Nanobody variants against the bacterial toxin RelE

Target, the toxin RelE: MSAPDQPYTLTIARSAARALKQNLPEKVAAAVYEFITGVLLENPHRVGKKLSPPLAPAYSARRGTYRVLYLIDEDTRRVQVTAISHRADAYRT

Starting nanobody, numbered sequentially along the chain: EVQLVESGGGLVQPGGSLRLSCAASGFSFTGGYMSWVRQAPGKGLEWIGRIFASGNTNYNPSLKSLVTISRDNSKNTLYLQMNSLRAEDTATYYCARAEIIDYTLEQIWGQGTTVTVSS

Structure prediction before any mutation:
């Protein structure tokens, strides 16, 4: 791929991958998949907000009913998704 | 096994139109995104655009007026419509699938189909 506009690469933590496969409703999982493979990797600094300690240097992006936590490594141009949460899951008990 | 097979390339006259196809198998066509990329002889790869499962598209701004990417989920097929073709559009055209494999986003490429624009 040409490099001039290529954004970041993606890794996901095992717990976040498990959420995509098992824990999220199908429509939410599809939306999260599109977000983390698309605009998150184009503009990771813009689509979320850097968190304060003790969660620094993580970022949080809220998209409707879900939230993605991630780390940005500028040296390797990599975004690591560390957690995915969904509000409807919190209300199902 | 993920497989991508491009087709529809060939010789076309300047000013003509051509639709390329990419038959996809071995994954859920409704997830992730698909892309078109081209490589002119002796040059680097040039990104054309992508389409997500939602139908949302992004295009290379320099090509946006000349190309349309579409998909047919019932046939698991991705299309690239090209109009007003010029000699500089001569290239090998590849489709690609972006998919999360082993916790990383990977690109899976087809073998390409060659388009020659010549009078």
């Amino acid at each position: 791929m040409s490099a001039p506009d290529q954004p970041y690469t993606l890794t996901i933590a095992r717990s976040a991958a498990r959420a995509l496969k098992q824990n999220l409703p199908e429509k939410v999982a599809a939306a999260v998949y599109e977000f983390i493979t698309g605009v998150l990797l184009e503009n990771p600094h813009r689509v979320g907000k850097k968190l304060s300690p003790p969660l620094a240097p993580a970022y949080s992006a809220r998209r409707g009913t879900y939230r993605v936590l991630y780390l940005i490594d500028e040296d390797t141009r990599r975004v690591q998704v560390t957690a995915i949460s969904h509000r409807a899951d919190a209300y199902r008990t | 096994e993920v497989q991508l097979v491009e087709s529809g390339g060939g010789l076309v006259q300047p000013g003509g139109s051509l639709r390329l196809s990419c038959a996809a198998s071995g994954f859920s066509f409704t997830g992730g995104y698909m892309s078109w990329v081209r490589q002119a002889p002796g040059k680097g790869l040039e990104w054309i655009g992508r389409i997500f499962a939602s139908g949302n598209t992004n295009y290379n701004p320099s090509l946006k007026s000349l190309v349309t990417i579409s998909r047919d989920n019932s046939k698991n097929t991705l299309y690239l419509q090209m109009n007003s073709l010029r000699a500089e559009d001569t290239a090998t055209y590849y489709c690609a699938r972006a998919e999360i494999i082993d916790y990383t986003l990977e690109q899976i490429w087809g073998q390409g189909t060659t388009v020659t624009v010549s009078s």

Structures and outcomes alike were computed rather than measured, with each replacement judged by how a structure prediction model scored the interface.

The first design carried Ile100Leu in CDR3. In the starting nanobody, which served as the initial reference, Ile100 packed against RelE Leu10, Ile12, Tyr33 and Thr37, and its backbone hydrogen-bonded to that tyrosine. The design was far inferior by the score and was dropped. The model could not place it on the target with confidence. Leucine is as large and as hydrophobic as isoleucine but branches one carbon farther out, so the patch probably discriminated by shape.

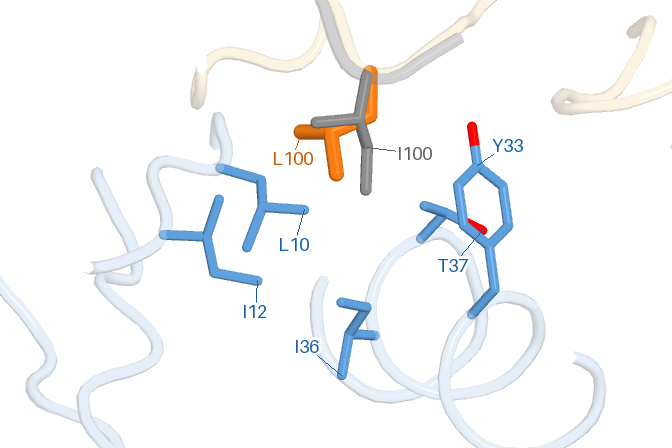
Ile100Leu with RelE Leu10, Ile12, Tyr33, Ile36 and Thr37, showing the old side chain in gray, the new one in orange and target residues in blue. Dashes in these pictures mark polar contacts in a single prediction; some don't hold up in repeat predictions, and the text doesn't count them.

Phe29Ser replaced a CDR1 residue that had no consistent contact with RelE. By the score this design was superior, and it became the reference. Ser29 made no consistent contact either, so its own contacts did not explain the gain. Removing the large ring may have let CDR1 settle differently.

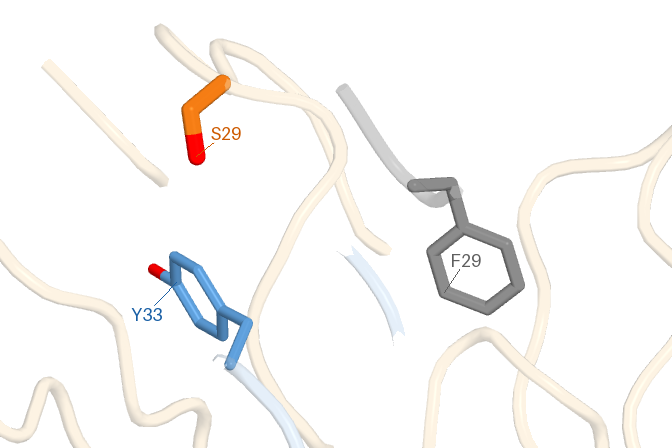
Phe29Ser near RelE Tyr33, with the old binder laid onto the new pose.

Tyr33Ser + Phe52Asn exchanged two aromatic residues for small polar ones. The nanobody's Tyr33, in CDR1, had hydrogen-bonded to RelE Gln6 and rested on Thr37, while Phe52 in CDR2 lay against RelE Glu34 and Gly38. The pair scored as far inferior to the reference. No reliable complex emerged, plausibly because neither new side chain could cover the target helix as a ring did. The share of each replacement could not be separated.

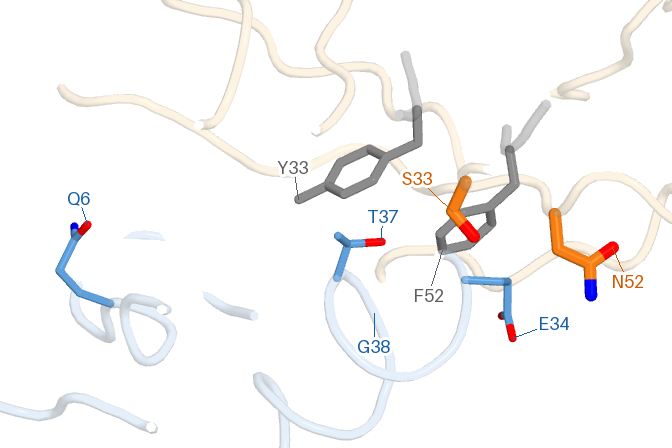
Tyr33Ser + Phe52Asn with RelE Gln6, Glu34, Thr37 and Gly38.

In Phe52Val + Ile100Asn, the residues replaced were the ring over RelE Glu34 and Gly38 and the isoleucine that, in this reference, touched RelE Leu10, Tyr33, Ile36 and Thr37. The result was greatly inferior by the score. Its position on the target was uncertain. Burying a polar amide in a mostly nonpolar patch is usually costly, and valine offers less surface than phenylalanine, so either change could have contributed.

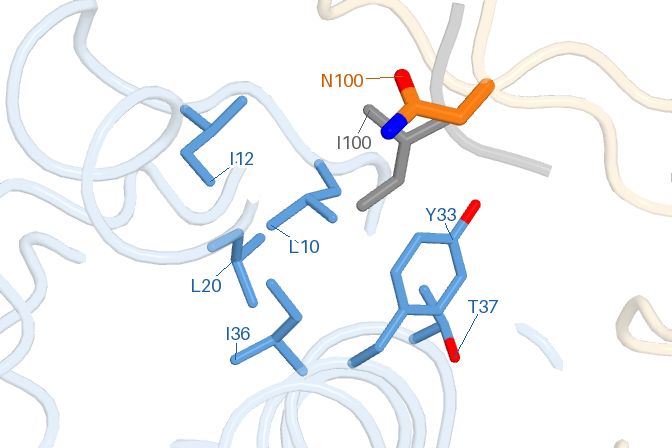
Ile100Asn laid onto the earlier design's pose, with RelE Leu10, Ile12, Leu20, Tyr33, Ile36 and Thr37.

Glu99Phe + Ile100Tyr put two aromatic residues side by side in CDR3. Glu99 had only grazed RelE Tyr33, whereas Ile100 sat in the patch between the target's strand and helix. The score rated this design far inferior, and the reference stayed. With no dependable pose to inspect, crowding by the two rings was one possible reason and the loss of the glutamate's charge another.

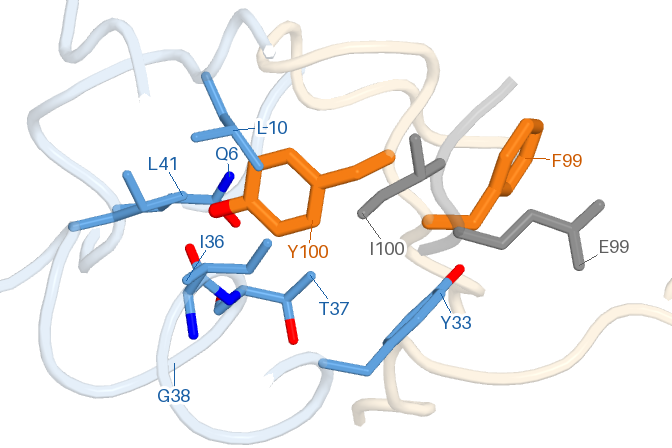
Glu99Phe + Ile100Tyr laid onto the earlier design's pose, with RelE residues including Leu10, Tyr33, Ile36 and Thr37.

Gly32Phe added a side chain at a CDR1 position that had lightly brushed RelE Tyr33. It proved much inferior by the score. The model found no convincing way to dock it. Glycine fits tight spaces and allows unusual backbone angles, and the loop may have relied on either property.

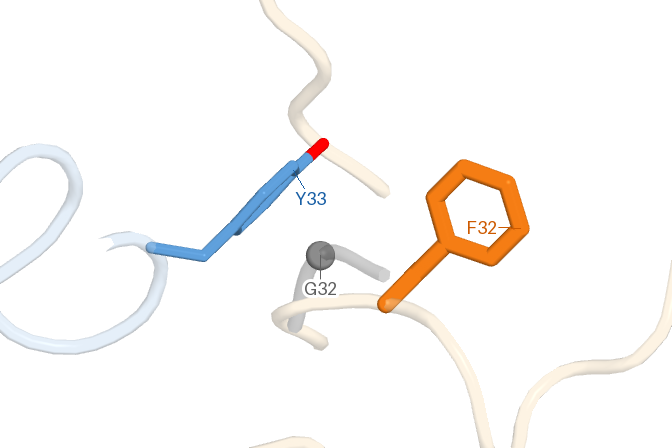
Gly32Phe laid onto the earlier design's pose, with RelE Tyr33.

Ile100Trp placed the largest side chain where isoleucine had met RelE Leu10, Tyr33, Ile36 and Thr37. Against the reference, its score was far inferior. The predicted complex was unreliable. Hydrophobic character alone appeared insufficient here, and the broad, rigid indole was probably too bulky for the space.

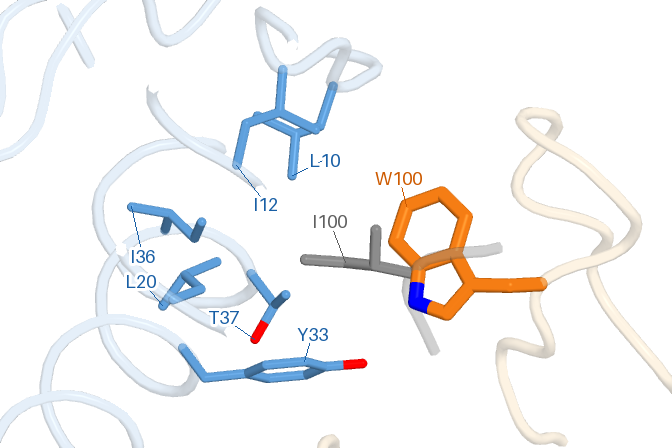
Ile100Trp laid onto the earlier design's pose, with RelE Leu10, Ile12, Leu20, Tyr33, Ile36 and Thr37.

Phe52Ile changed only the CDR2 residue that covered RelE Glu34 and Gly38. This design came out inferior by a wide margin in the score. It had no trustworthy pose. A glycine in a helix leaves a shallow, exposed stretch of backbone, which a flat ring likely covered better than a branched aliphatic side chain could.

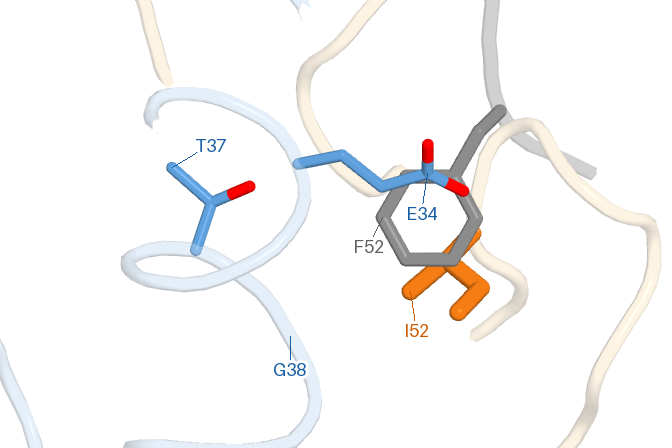
Phe52Ile with RelE Glu34, Thr37 and Gly38.

Leu105Tyr altered a CDR3 residue with two roles: its backbone hydrogen-bonded to the backbone of RelE Leu10, and its side chain nestled against RelE Leu10 and Thr37. By the score, the design was far inferior. The model could not settle on a binding arrangement. The longer tyrosine may have pushed the loop off the target strand, disturbing the packing and the backbone pairing together.

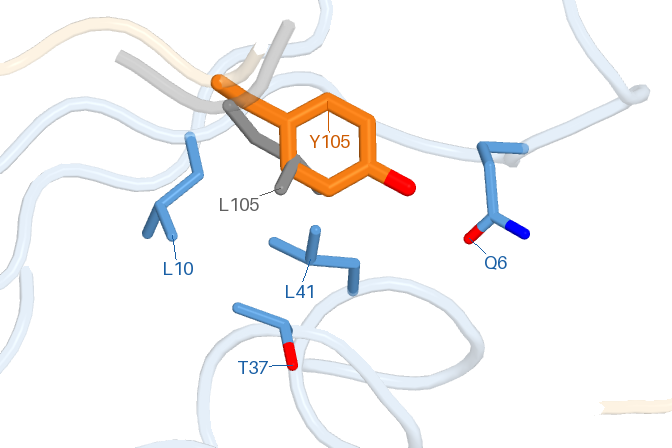
Leu105Tyr with RelE Gln6, Leu10, Thr37 and Leu41.

Gln107Gly removed a side chain late in CDR3 that had no regular contact with the target. The design was greatly inferior by the score and was set aside. Gly107 made only a glancing contact with RelE Met1, which did not account for so large a loss. Glycine may have made the base of the loop too flexible.

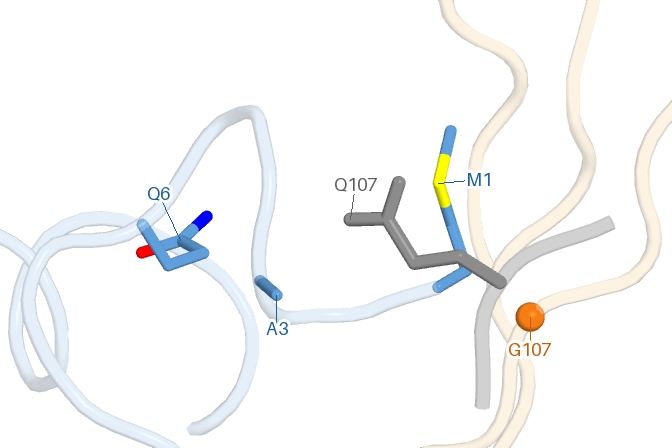
Gln107Gly with RelE Met1, Ala3 and Gln6.

Ser54Thr added a methyl group to a CDR2 residue that hydrogen-bonded to RelE Glu34. The score ranked this design superior, making it the new reference, with Ser29 and Thr54 both carried forward. Thr54 kept the hydrogen bond and also packed against RelE Ala30 and Glu34, while the nanobody's Asn56 gained packing on the same glutamate. The methyl probably filled a small gap beside the helix without displacing the hydroxyl.

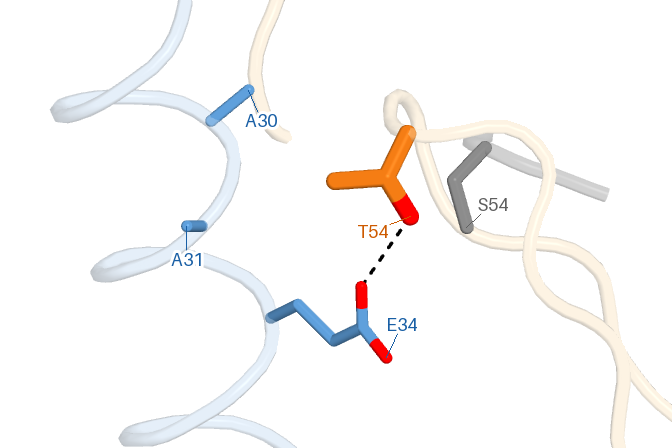
Ser54Thr with RelE Ala30, Ala31 and Glu34.

Glu99Asp + Ile100Val shortened two CDR3 side chains by one carbon each. Glu99 had been in faint contact with RelE Tyr33, and Ile100 had packed against RelE Leu10, Tyr33 and Thr37, with a backbone hydrogen bond to the tyrosine. The combination was far inferior by the score. Asp99 had no lasting contact, and Val100 touched RelE Ile12 and Tyr33 but lost Leu10, Thr37 and the hydrogen bond. Valine may have been too short to span the patch, though the aspartate could also have mattered.

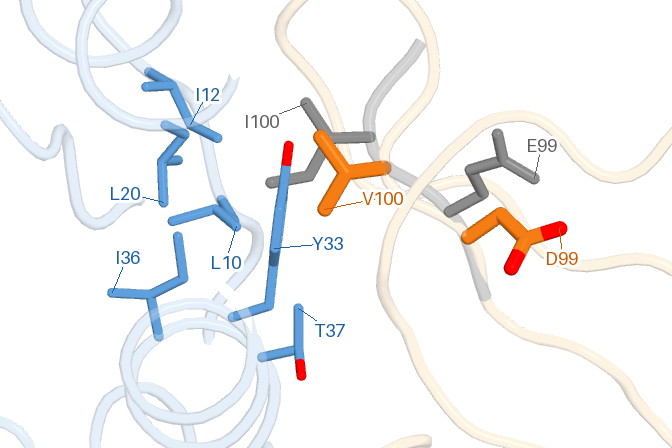
Glu99Asp + Ile100Val with RelE Leu10, Ile12, Leu20, Tyr33, Ile36 and Thr37.

Ser29Asp + Phe52Val changed a serine that now just reached RelE Tyr33, along with the ring on RelE Glu34 and Gly38. Its score was much inferior to that of the reference. No pose could be assigned with confidence. The loss resembled those of the other designs lacking Phe52, although an effect of the new charge at position 29 could not be excluded.

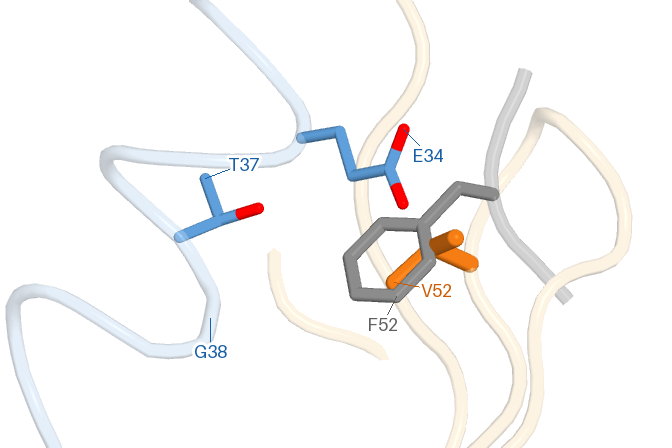
Phe52Val with RelE Glu34, Thr37 and Gly38.

Ile100Met substituted a flexible, unbranched chain for the one that contacted RelE Leu10, Tyr33 and Thr37. The design ranked as far inferior by the score. Met100 lay against RelE Ile12 and Tyr33, without the packing on Leu10 and Thr37 or the backbone hydrogen bond. This suggested that isoleucine's particular branched shape helped it engage strand and helix at once.

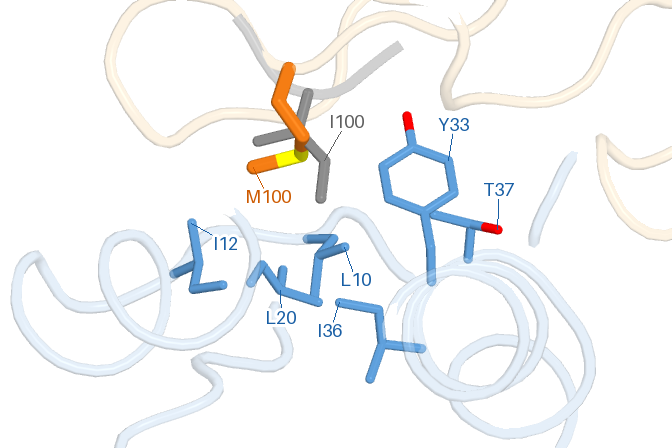
Ile100Met with RelE Leu10, Ile12, Leu20, Tyr33, Ile36 and Thr37.

Thr54Met replaced the CDR2 threonine that touched RelE Ala30 and hydrogen-bonded to Glu34. By the score it was greatly inferior, so threonine stayed. The model gave no firm placement for the variant. Methionine has no hydroxyl to offer the glutamate, and it was probably also too long for the space beside the helix.

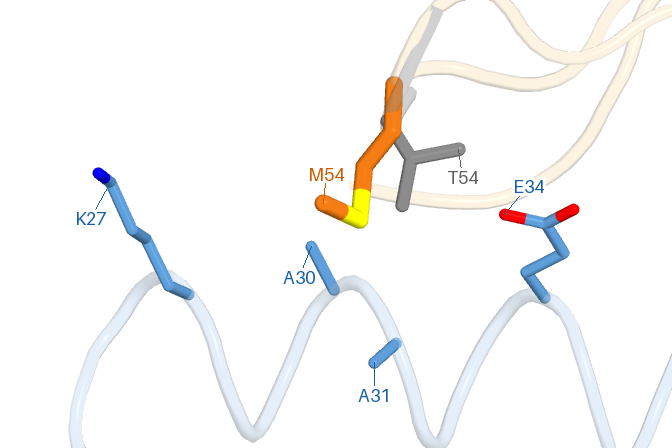
Thr54Met with RelE Lys27, Ala30, Ala31 and Glu34.

Thr57Ile + Glu106Gln changed one residue in CDR2 and one in CDR3, neither in sustained contact with RelE. This design was superior by the score and took over as the reference. The new residues made no sustained contact either, leaving the gain unexplained and not attributable to one of them. Isoleucine might have steadied CDR2, or removing a negative charge might have suited CDR3.

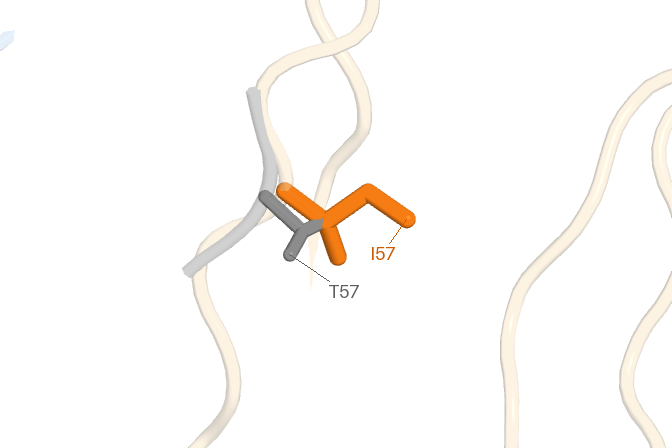
Thr57Ile, with no RelE residue close enough to be drawn.

The best design overall carried Phe29Ser + Ser54Thr + Thr57Ile + Glu106Gln. It was far superior to the starting nanobody by the score, and its interface was predicted with confidence.

Its sequence: EVQLVESGGGLVQPGGSLRLSCAASGFSSTGGYMSWVRQAPGKGLEWIGRIFATGNINYNPSLKSLVTISRDNSKNTLYLQMNSLRAEDTATYYCARAEIIDYTLQQIWGQGTTVTVSS

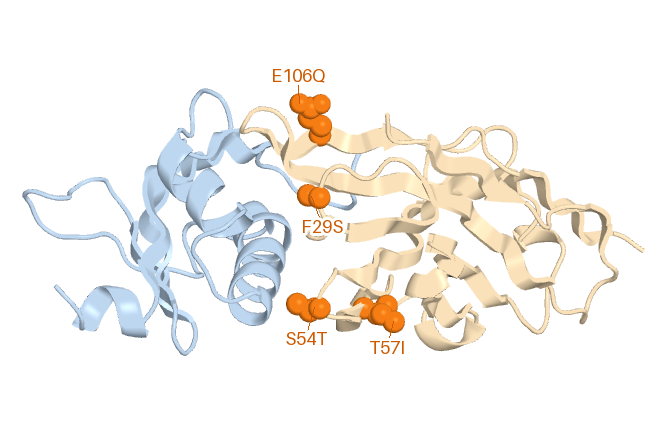
The whole final complex, with RelE in pale blue, the nanobody in pale orange and the side chains that differ from the start as orange spheres.

Against RelE, the predictions favored a CDR3 that paired with the target strand while packing onto the neighboring helix. The backbones of nanobody Tyr103 and Leu105 hydrogen-bonded to those of RelE Ile12 and Leu10, respectively. Position 100 called for isoleucine, bridging RelE Leu10, Ile12, Tyr33 and Thr37, and even leucine or methionine was a poor substitute. Leucine was preferred to tyrosine at 105. In CDR2, the predictions favored a flat aromatic ring at 52 over RelE Glu34 and Gly38, and a small hydroxyl-bearing residue at 54, preferably threonine, which joined Asn56 in hydrogen-bonding to that glutamate.

Other contacts in the final model were not tested individually. Nanobody Tyr103 lay against RelE Ile12, Arg14 and Ala17 and hydrogen-bonded to the arginine, and nanobody Arg50 formed a salt bridge with RelE Glu42. The nanobody's Tyr33 rested on RelE Thr37, and its framework residues Leu45 and Trp47 met RelE Met1 and Pro4.

The predictions argued against reshaping Ile100, removing the ring at 52, adding large side chains at 32, 54 or 105, and placing glycine at 107. They favored keeping the central packing intact, with a small addition at its edge and with serine at 29 and the Ile57 and Gln106 pair outside the main contacts.